Student: The target is an ABM domain-containing protein from Chloroflexota: MICYTTTFLAVPGFEKEVMTILREHVKQSKKEQGLIASQAYRSETEPRRFFVYHVFTDSADNDVRRATKFYGEYILASLHGMFDTESLLMDRYQPITEVDSRHLKTTGA

The starting antibody Fv, with heavy (HC) and light (LC) chains each numbered sequentially, is: VH: EVQLVESGGGLVQPGGSLRLSCAASGFTYDNLNMHWVRQAPGKGLEWVAYINEGIGKKYYADSVKGRFTISADTSKNTAYLQMNSLRAEDTAVYYCARLGFDMLNGNYYVYYWGQGTLVTVSS VL: DIQMTQSPSSLSASVGDRVTITCRASQSISRNLAWYQQKPGKAPKLLIYSASILESGVPSRFSGSRSGTDFTLTISSLQPEDFATYYCQQPRSIRPTFGQGTKVEIK

This is the structural model for those sequences.
């Protein structure tokens, strides 16, 4: 299991467009084989800053290549002209706890 | 595996219209973010239009703005360029092209090109 | 828009020659520059992206370099199949732009 993280700054005035694309990305990411979880966040203290993570089932070299191609071709290419490419930071993490969706409880009823 | 195939080119008189198609295959995802690039005979490459389907935004070169319309139909994996009020200077081979992004180096590149379709505008 | 000024517009060379083509951006594009080869009747073929990284399958005789807004494509020893037109492109902006092209012809 491997987690990829990305952070970047939106170009000023494109924050809403970035949010639109990231929402669609998270929705469509469910189609990616081997993806366990994906979430996107906007910084509360730096409103142009965004954070995205993806958790994949495997950590083999093939999954790394697939993950970077998926993110590059689908997400970052779709953000063309909307983020500062020099602000992009990517990192890779091994989970130290299990990703368990059963901990997400029904609330409000 | 991944292919872009343009069609719809031909001979048309000035003031006429044509619709170009770019059929995409071998892509895994439901978006058709697509560029059109043209090349007049014996001339260089000129960017024409871009559609960002995910946000519904369309971008045009000044030379075609108001005359050309880019669109996409994801159910057919096809992008379109509607060309109206054609002029002699619009004579070119029209390519569709798709950009990728290299995460490791932080740069865009054109990932795929179609083979091109010829549009000839003459009296 | 970002203008790309490419030079020379054409050159004549012999097999085995070292060939250098330059491209200047009108403003900073960082390393966002690609080089393409185009043969008559064919679509452009990506040679180099990110200023200096060879696309898969491109011979090592091709290389790219950057100094500020100046970019260079070098063919270290020209081969018969390298006679073509070469274009630089900045894909950084949403409206990508191309250099005017350099035709490399047999001497």
């Amino acid at each position: 299991m491997i987690c990829y993280t990305t952070t970047f700054l939106a170009v000023p005035g494109f924050e809403k467009e970035v949010m639109t694309i990231l929402r669609e990305h998270v929705k469509q990411s469910k189609k990616e084989q081997g993806l366990i979880a994906s979430q996107a966040y906007r910084s509360e203290t730096e409103p142009r800053r965004f954070f995205v993570y993806h958790v994949f089932t495997d950590s083999a070299d093939n999954d790394v290549r697939r993950a970077t191609k998926f993110y590059g071709e689908y997400i970052l290419a779709s953000l063309h002209g909307m983020f500062d490419t020099e602000s992009l930071l990517m990192d890779r993490y091994q989970p130290i706890t299990e990703v368990d969706s059963r901990h997400l409880k029904t609330t409000g009823a | 595996e991944v292919q872009l195939v343009e069609s719809g080119g031909g001979l048309v008189q000035p003031g006429g219209s044509l619709r170009l198609s770019c059929a995409a295959s071998g892509f895994t995802y439901d978006n058709l973010n697509m560029h059109w690039v043209r090349q007049a005979p014996g001339k260089g490459l000129e960017w024409v239009a871009y559609i960002n389907e995910g946000i519904g935004k369309k971008y045009y070169a000044d030379s075609v703005k108001g005359r050309f319309t880019i669109s996409a139909d994801t159910s057919k994996n096809t992008a379109y360029l509607q060309m109206n009020s054609l002029r002699a200077e619009d004579t070119a081979v029209y390519y569709c092209a798709r950009l990728g992004f290299d995460m490791l180096n932080g740069n865009y590149y054109v990932y795929y090109w179609g083979q091109g379709t010829l549009v000839t505008v003459s009296s | 828009d970002i203008q790309m000024t490419q030079s020379p517009s054409s050159l004549s060379a012999s097999v085995g020659d070292r060939v250098t083509i330059t491209c200047r951006a009108s403003q900073s594009i960082s390393r966002n520059l690609a080089w393409y080869q185009q043969k008559p009747g064919k679509a452009p073929k990506l040679l180099i992206y990110s200023a200096s990284i060879l696309e898969s399958g491109v011979p090592s005789r091709f290389s790219g370099s950057r100094s500020g807004t100046d970019f260079t494509l070098t063919i270290s020893s020209l081969q018969p199949e390298d006679f073509a037109t070469y274009y630089c492109q900045q894909p950084r902006s949403i409206r990508p732009t191309f250099g005017q092209g350099t035709k490399v012809e047999i001497k």

Tutor: Every structure and binding effect we discuss is a computational prediction, not a measurement.

Student: HC F101, in CDR-H3, rests against target G72, L76, F83, T85 and L88. Is HC F101Y an improvement over our starting template?

Tutor: No, predicted binding is on par, so the template stays. Tyrosine keeps those contacts except T85, while LC P91 and R92 lose backbone hydrogen bonds to target H80. Either ring seems to suit this largely nonpolar patch.

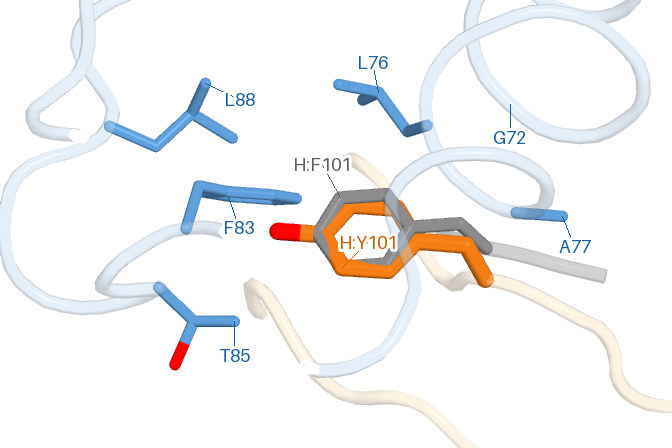
HC F101Y near target L76, F83 and L88, with the old side chain gray, the new one orange and target residues blue. Only one of the repeated predictions is pictured each time, with dashes for its possible hydrogen bonds; only those that persist from model to model count as bonds in the text.

Student: HC N107, in CDR-H3, has no stable target contact. Would you expect HC N107V to loosen the binder's hold?

Tutor: No, it is predicted to tighten it, and this design becomes the template. Valine makes no lasting contact either, so the contacts don't explain the gain.

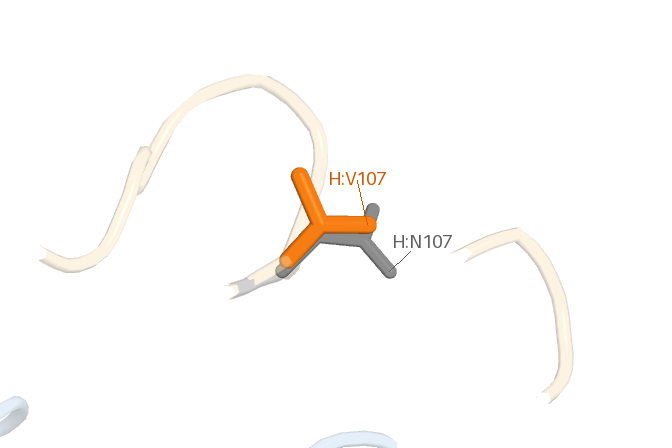
HC N107V, with no target residue close enough to draw.

Student: LC S30, in CDR-L1, grazes target E86. Does LC S30N weaken or strengthen binding?

Tutor: Neither; modelled binding is steady, and serine stays. Asparagine lies against E86 and hydrogen-bonds to it, and the HC T28 backbone bonds to target Y74. These bonds may only repay the cost of displacing water.

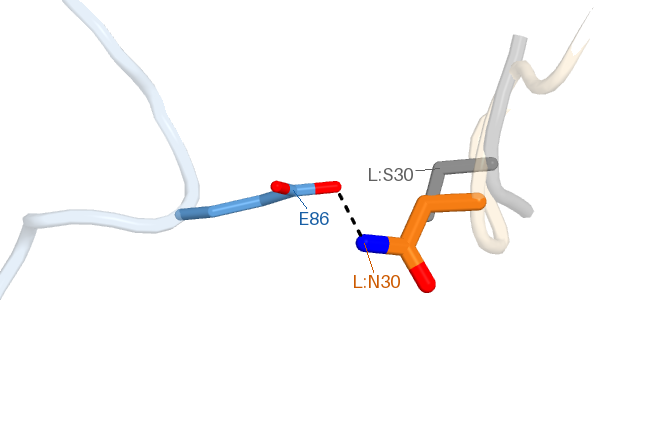
LC S30N beside target E86.

Student: HC N52, in CDR-H2, hydrogen-bonds to the backbone of target S78. Would HC N52T outcompete the template?

Tutor: No, it is predicted to lose. Threonine only brushes S78, probably because its shorter side chain cannot reproduce that bond. Gains elsewhere, including a salt bridge from HC K57 to target E17, apparently don't compensate.

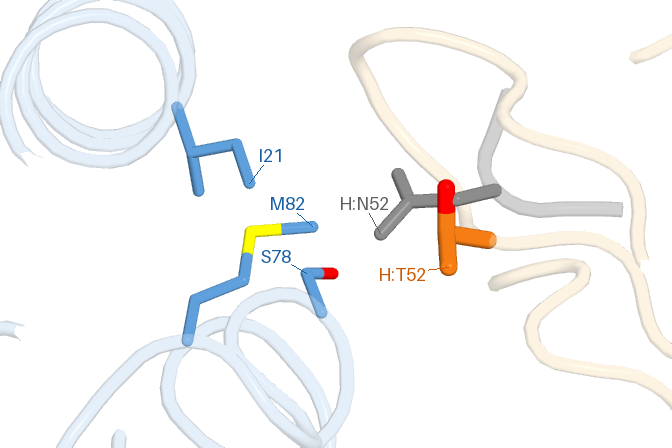
HC N52T near target I21, S78 and M82.

Student: HC Y108, in CDR-H3, hydrogen-bonds to the target's L76 backbone and leans on its H80 and T85. Does HC Y108I improve on the template?

Tutor: No, it's a predicted step backward. Isoleucine finds no stable contact, the binder shifts, and HC I55 and F101 lose some of their packing. Tyrosine's reach and hydroxyl likely help seat the loop.

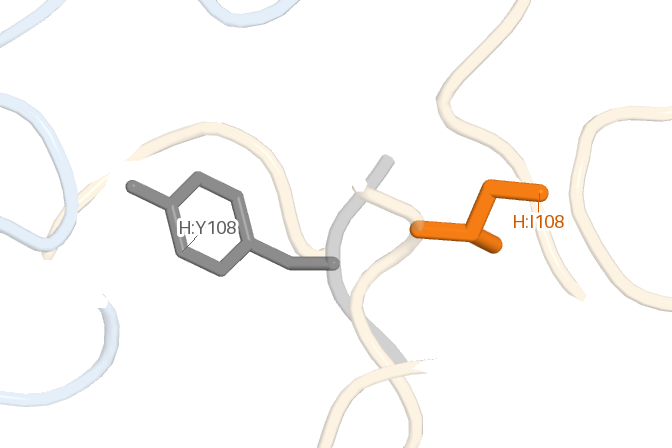
HC Y108I, with the old binder overlaid on the new pose and no target residue near enough to draw.

Student: HC F101 covers its nonpolar patch and, in this template, shares a backbone hydrogen bond with target G72. Would HC F101L loosen the hold?

Tutor: Yes, the modelled hold loosens. Leucine touches target G72, L76 and A77, but loses the hydrogen bond along with F83, T85 and L88, and the binder moves. Being hydrophobic is apparently not enough without a broad ring.

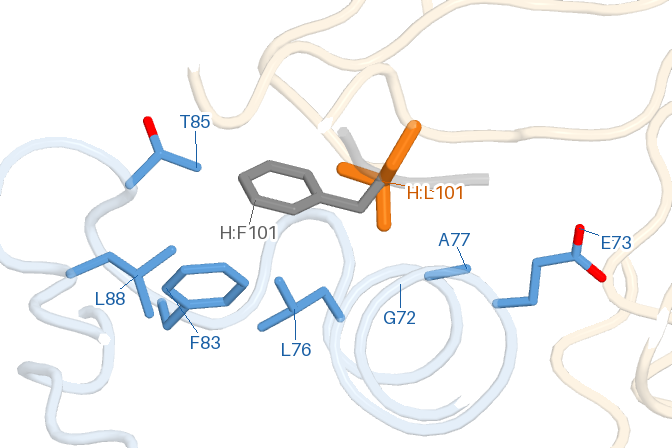
HC F101L near target G72, L76, A77 and F83.

Student: Back at HC Y108, with its links to target L76, H80 and T85, does HC Y108R weaken or strengthen binding?

Tutor: It weakens predicted binding. Arginine finds no steady partner, the pose changes, and HC Y111 parts from target E73. A long, charged side chain seems no substitute for the phenol ring.

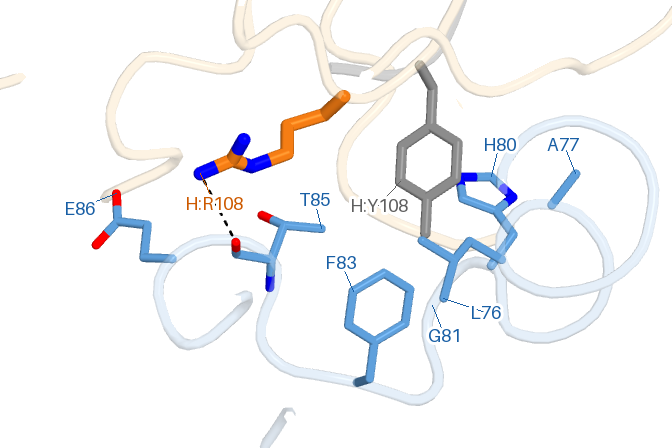
HC Y108R near target L76, H80 and T85.

Student: Would HC F101N, replacing the ring that contacts target G72, L76, F83, T85 and L88, outcompete the template?

Tutor: No, it is expected to lose by a wide margin. Asparagine keeps only G72 and L76, the binder shifts, and HC Y108 comes away from target H80 and T85. A small polar amide probably fits this oily surface poorly.

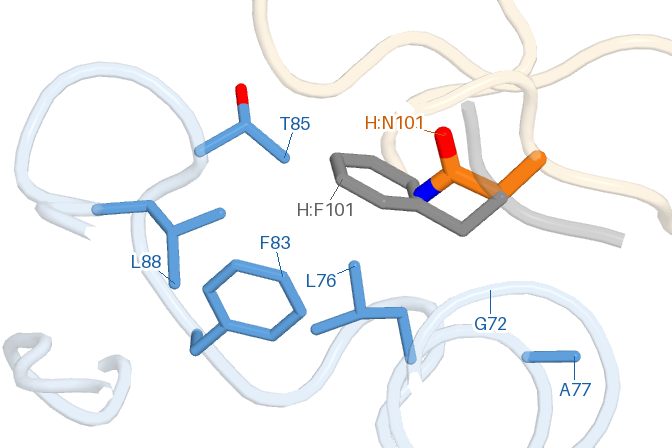
HC F101N near target G72, L76, F83 and L88.

Student: HC G54, in CDR-H2, just reaches target T20. Is HC G54I an improvement?

Tutor: Yes, a predicted improvement, and it joins HC N107V in the template. Isoleucine nestles against I21 and E24 on a target helix, likely burying surface that glycine, lacking a side chain, leaves open.

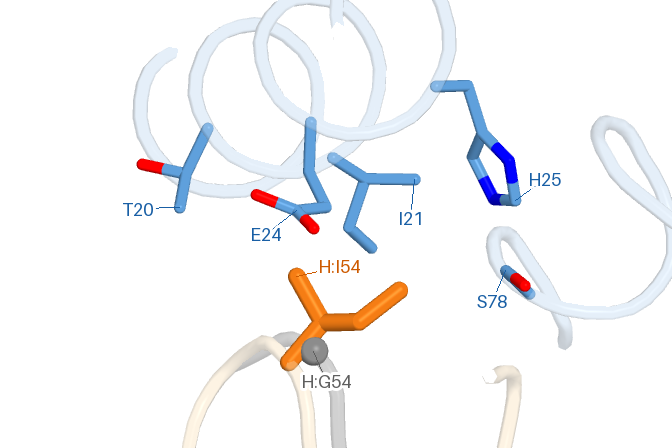
HC G54I near target T20, I21 and E24.

Student: HC M103, in CDR-H3, contacts target T68, Y71, L76, L88 and M90. Would you expect HC M103V to loosen the hold?

Tutor: No, the computed hold is about the same, so methionine stays. Valine keeps T68, Y71 and M90. Meanwhile HC N31 and I54 meet target Y74, and HC K57 pairs with target E17, perhaps offsetting the lost packing.

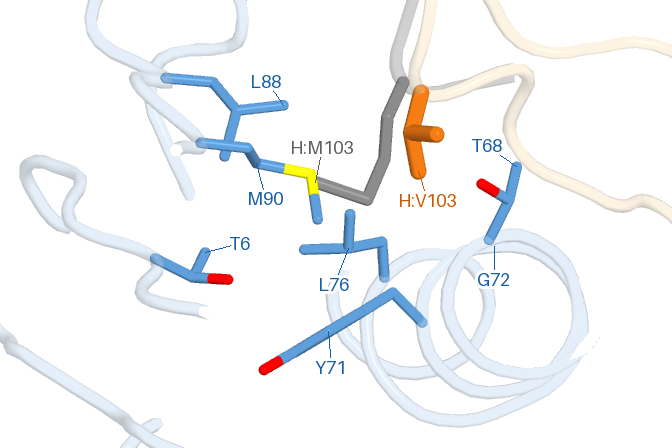
HC M103V near target T68, Y71 and M90.

Student: LC P96, in CDR-L3, makes no consistent target contact. Does LC P96L weaken or strengthen binding?

Tutor: It strengthens predicted binding and enters the template. Leucine has no steady target partner either. Target H80 gains packing from HC L99 but loses a hydrogen bond from the LC S93 backbone. The effect may be indirect, through loop shape, though the contacts don't settle it.

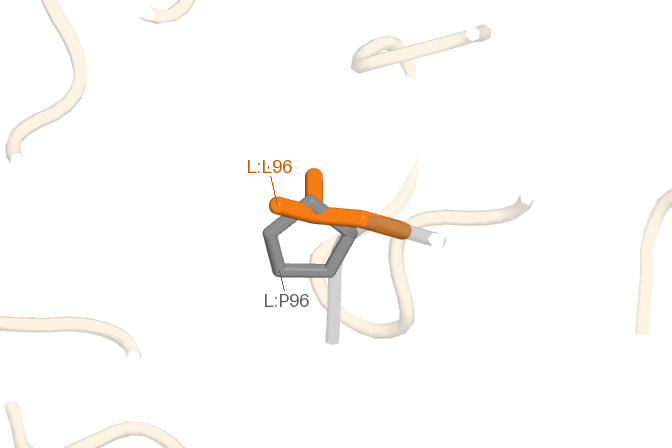
LC P96L, with no target residue within drawing range.

Student: HC F101 still meets target G72, L76, F83, T85 and L88. Would HC F101Y outcompete this updated template?

Tutor: Plausibly not; the predictions look evenly matched, and phenylalanine stays. Tyrosine keeps all those partners and adds a backbone hydrogen bond with G72. The ring appears to do the work, with little from the hydroxyl.

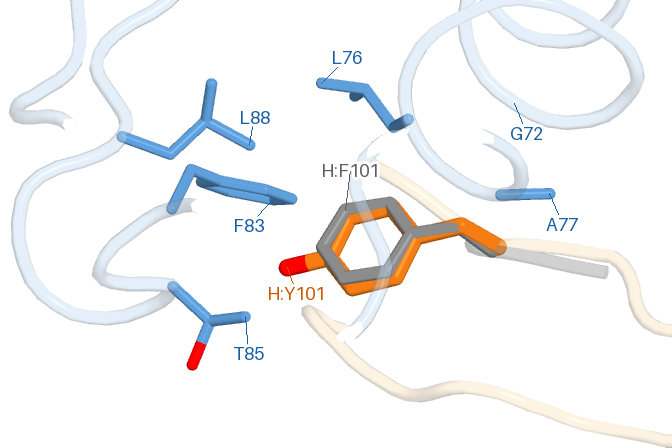
HC F101Y near target G72, F83, T85 and L88.

Student: LC S30 only skims target E86. Is LC S30A an improvement?

Tutor: No, it's predicted to be on par and isn't kept. Alanine has no lasting contact. With serine, asparagine and alanine faring alike, reaching E86 from here seems unimportant.

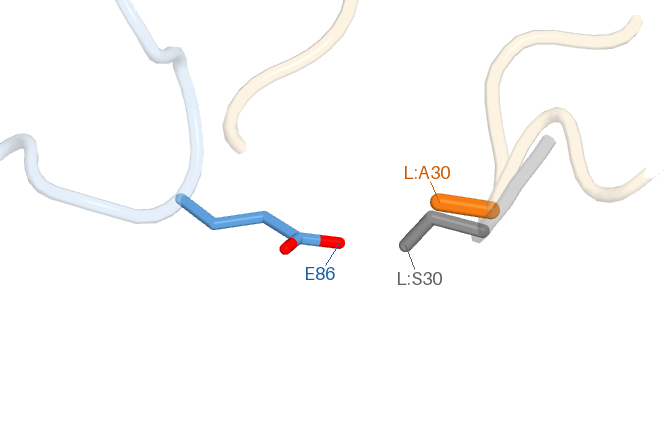
LC S30A beside target E86.

Student: Would HC F101V, removing the ring from that patch around target F83, loosen the hold?

Tutor: Yes, the predicted hold loosens greatly. Valine reaches only target G72 and L76, and LC R92 loses its backbone bond to target H80. Valine is probably too short to span the patch.

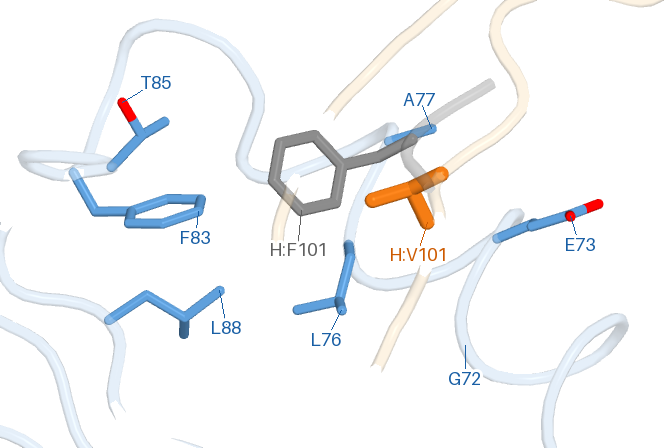
HC F101V near target G72, L76, F83 and L88.

Student: LC N32, in CDR-L1, has no regular target partner. Does LC N32D weaken or strengthen binding?

Tutor: Neither; computed binding is steady, and the template stands. Aspartate also lacks a partner, which may be why its charge is tolerated. Elsewhere, HC Y108 gains a hydrogen bond to the backbone of target H80.

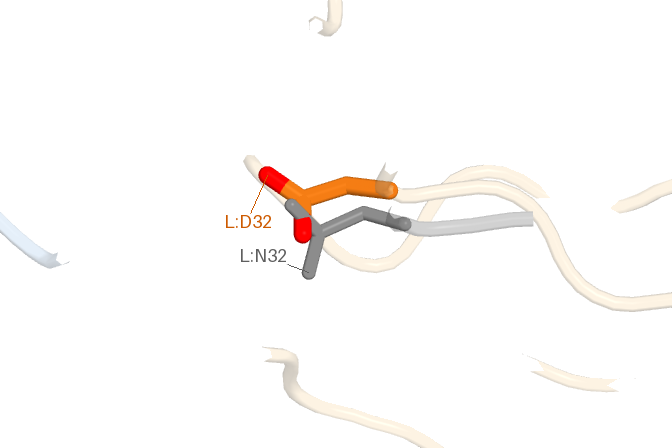
LC N32D, with no target residue close enough to show.

Student: Which design is best overall?

Tutor: The one carrying HC G54I, HC N107V and LC P96L. It is predicted to bind far better than the start, with moderate confidence in the interface. Its sequence is: VH: EVQLVESGGGLVQPGGSLRLSCAASGFTYDNLNMHWVRQAPGKGLEWVAYINEIIGKKYYADSVKGRFTISADTSKNTAYLQMNSLRAEDTAVYYCARLGFDMLNGVYYVYYWGQGTLVTVSS VL: DIQMTQSPSSLSASVGDRVTITCRASQSISRNLAWYQQKPGKAPKLLIYSASILESGVPSRFSGSRSGTDFTLTISSLQPEDFATYYCQQPRSIRLTFGQGTKVEIK

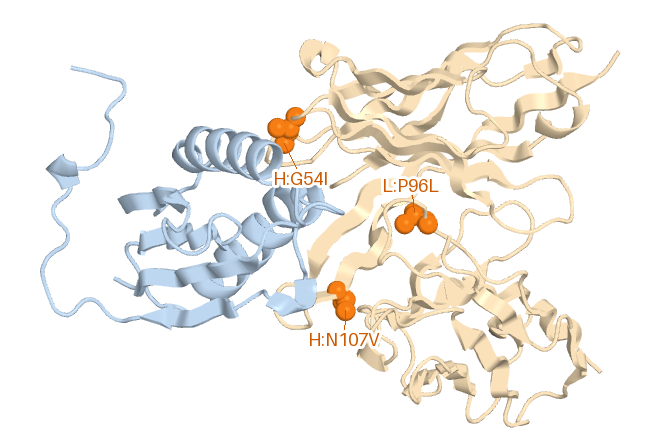
The final complex, with the target pale blue, the binder pale orange and the side chains from HC G54I, HC N107V and LC P96L as orange spheres.

Student: What does this target want from a binder?

Tutor: The predictions favor an aromatic ring at HC 101, spanning target L76, F83 and L88, and tyrosine at HC 108, against target H80 and T85. In CDR-H2 they favor asparagine at HC 52, bonding to the target's S78 backbone, and isoleucine at HC 54, against its I21 and E24. Methionine or valine serves at HC 103.

Valine at HC 107 and leucine at LC 96 help without steady contact, while LC 30 and 32 are indifferent to the edits tried. The predictions argue against threonine at HC 52, isoleucine or arginine at HC 108, and above all losing the ring at HC 101, where leucine is costly and the smaller valine or polar asparagine much more so.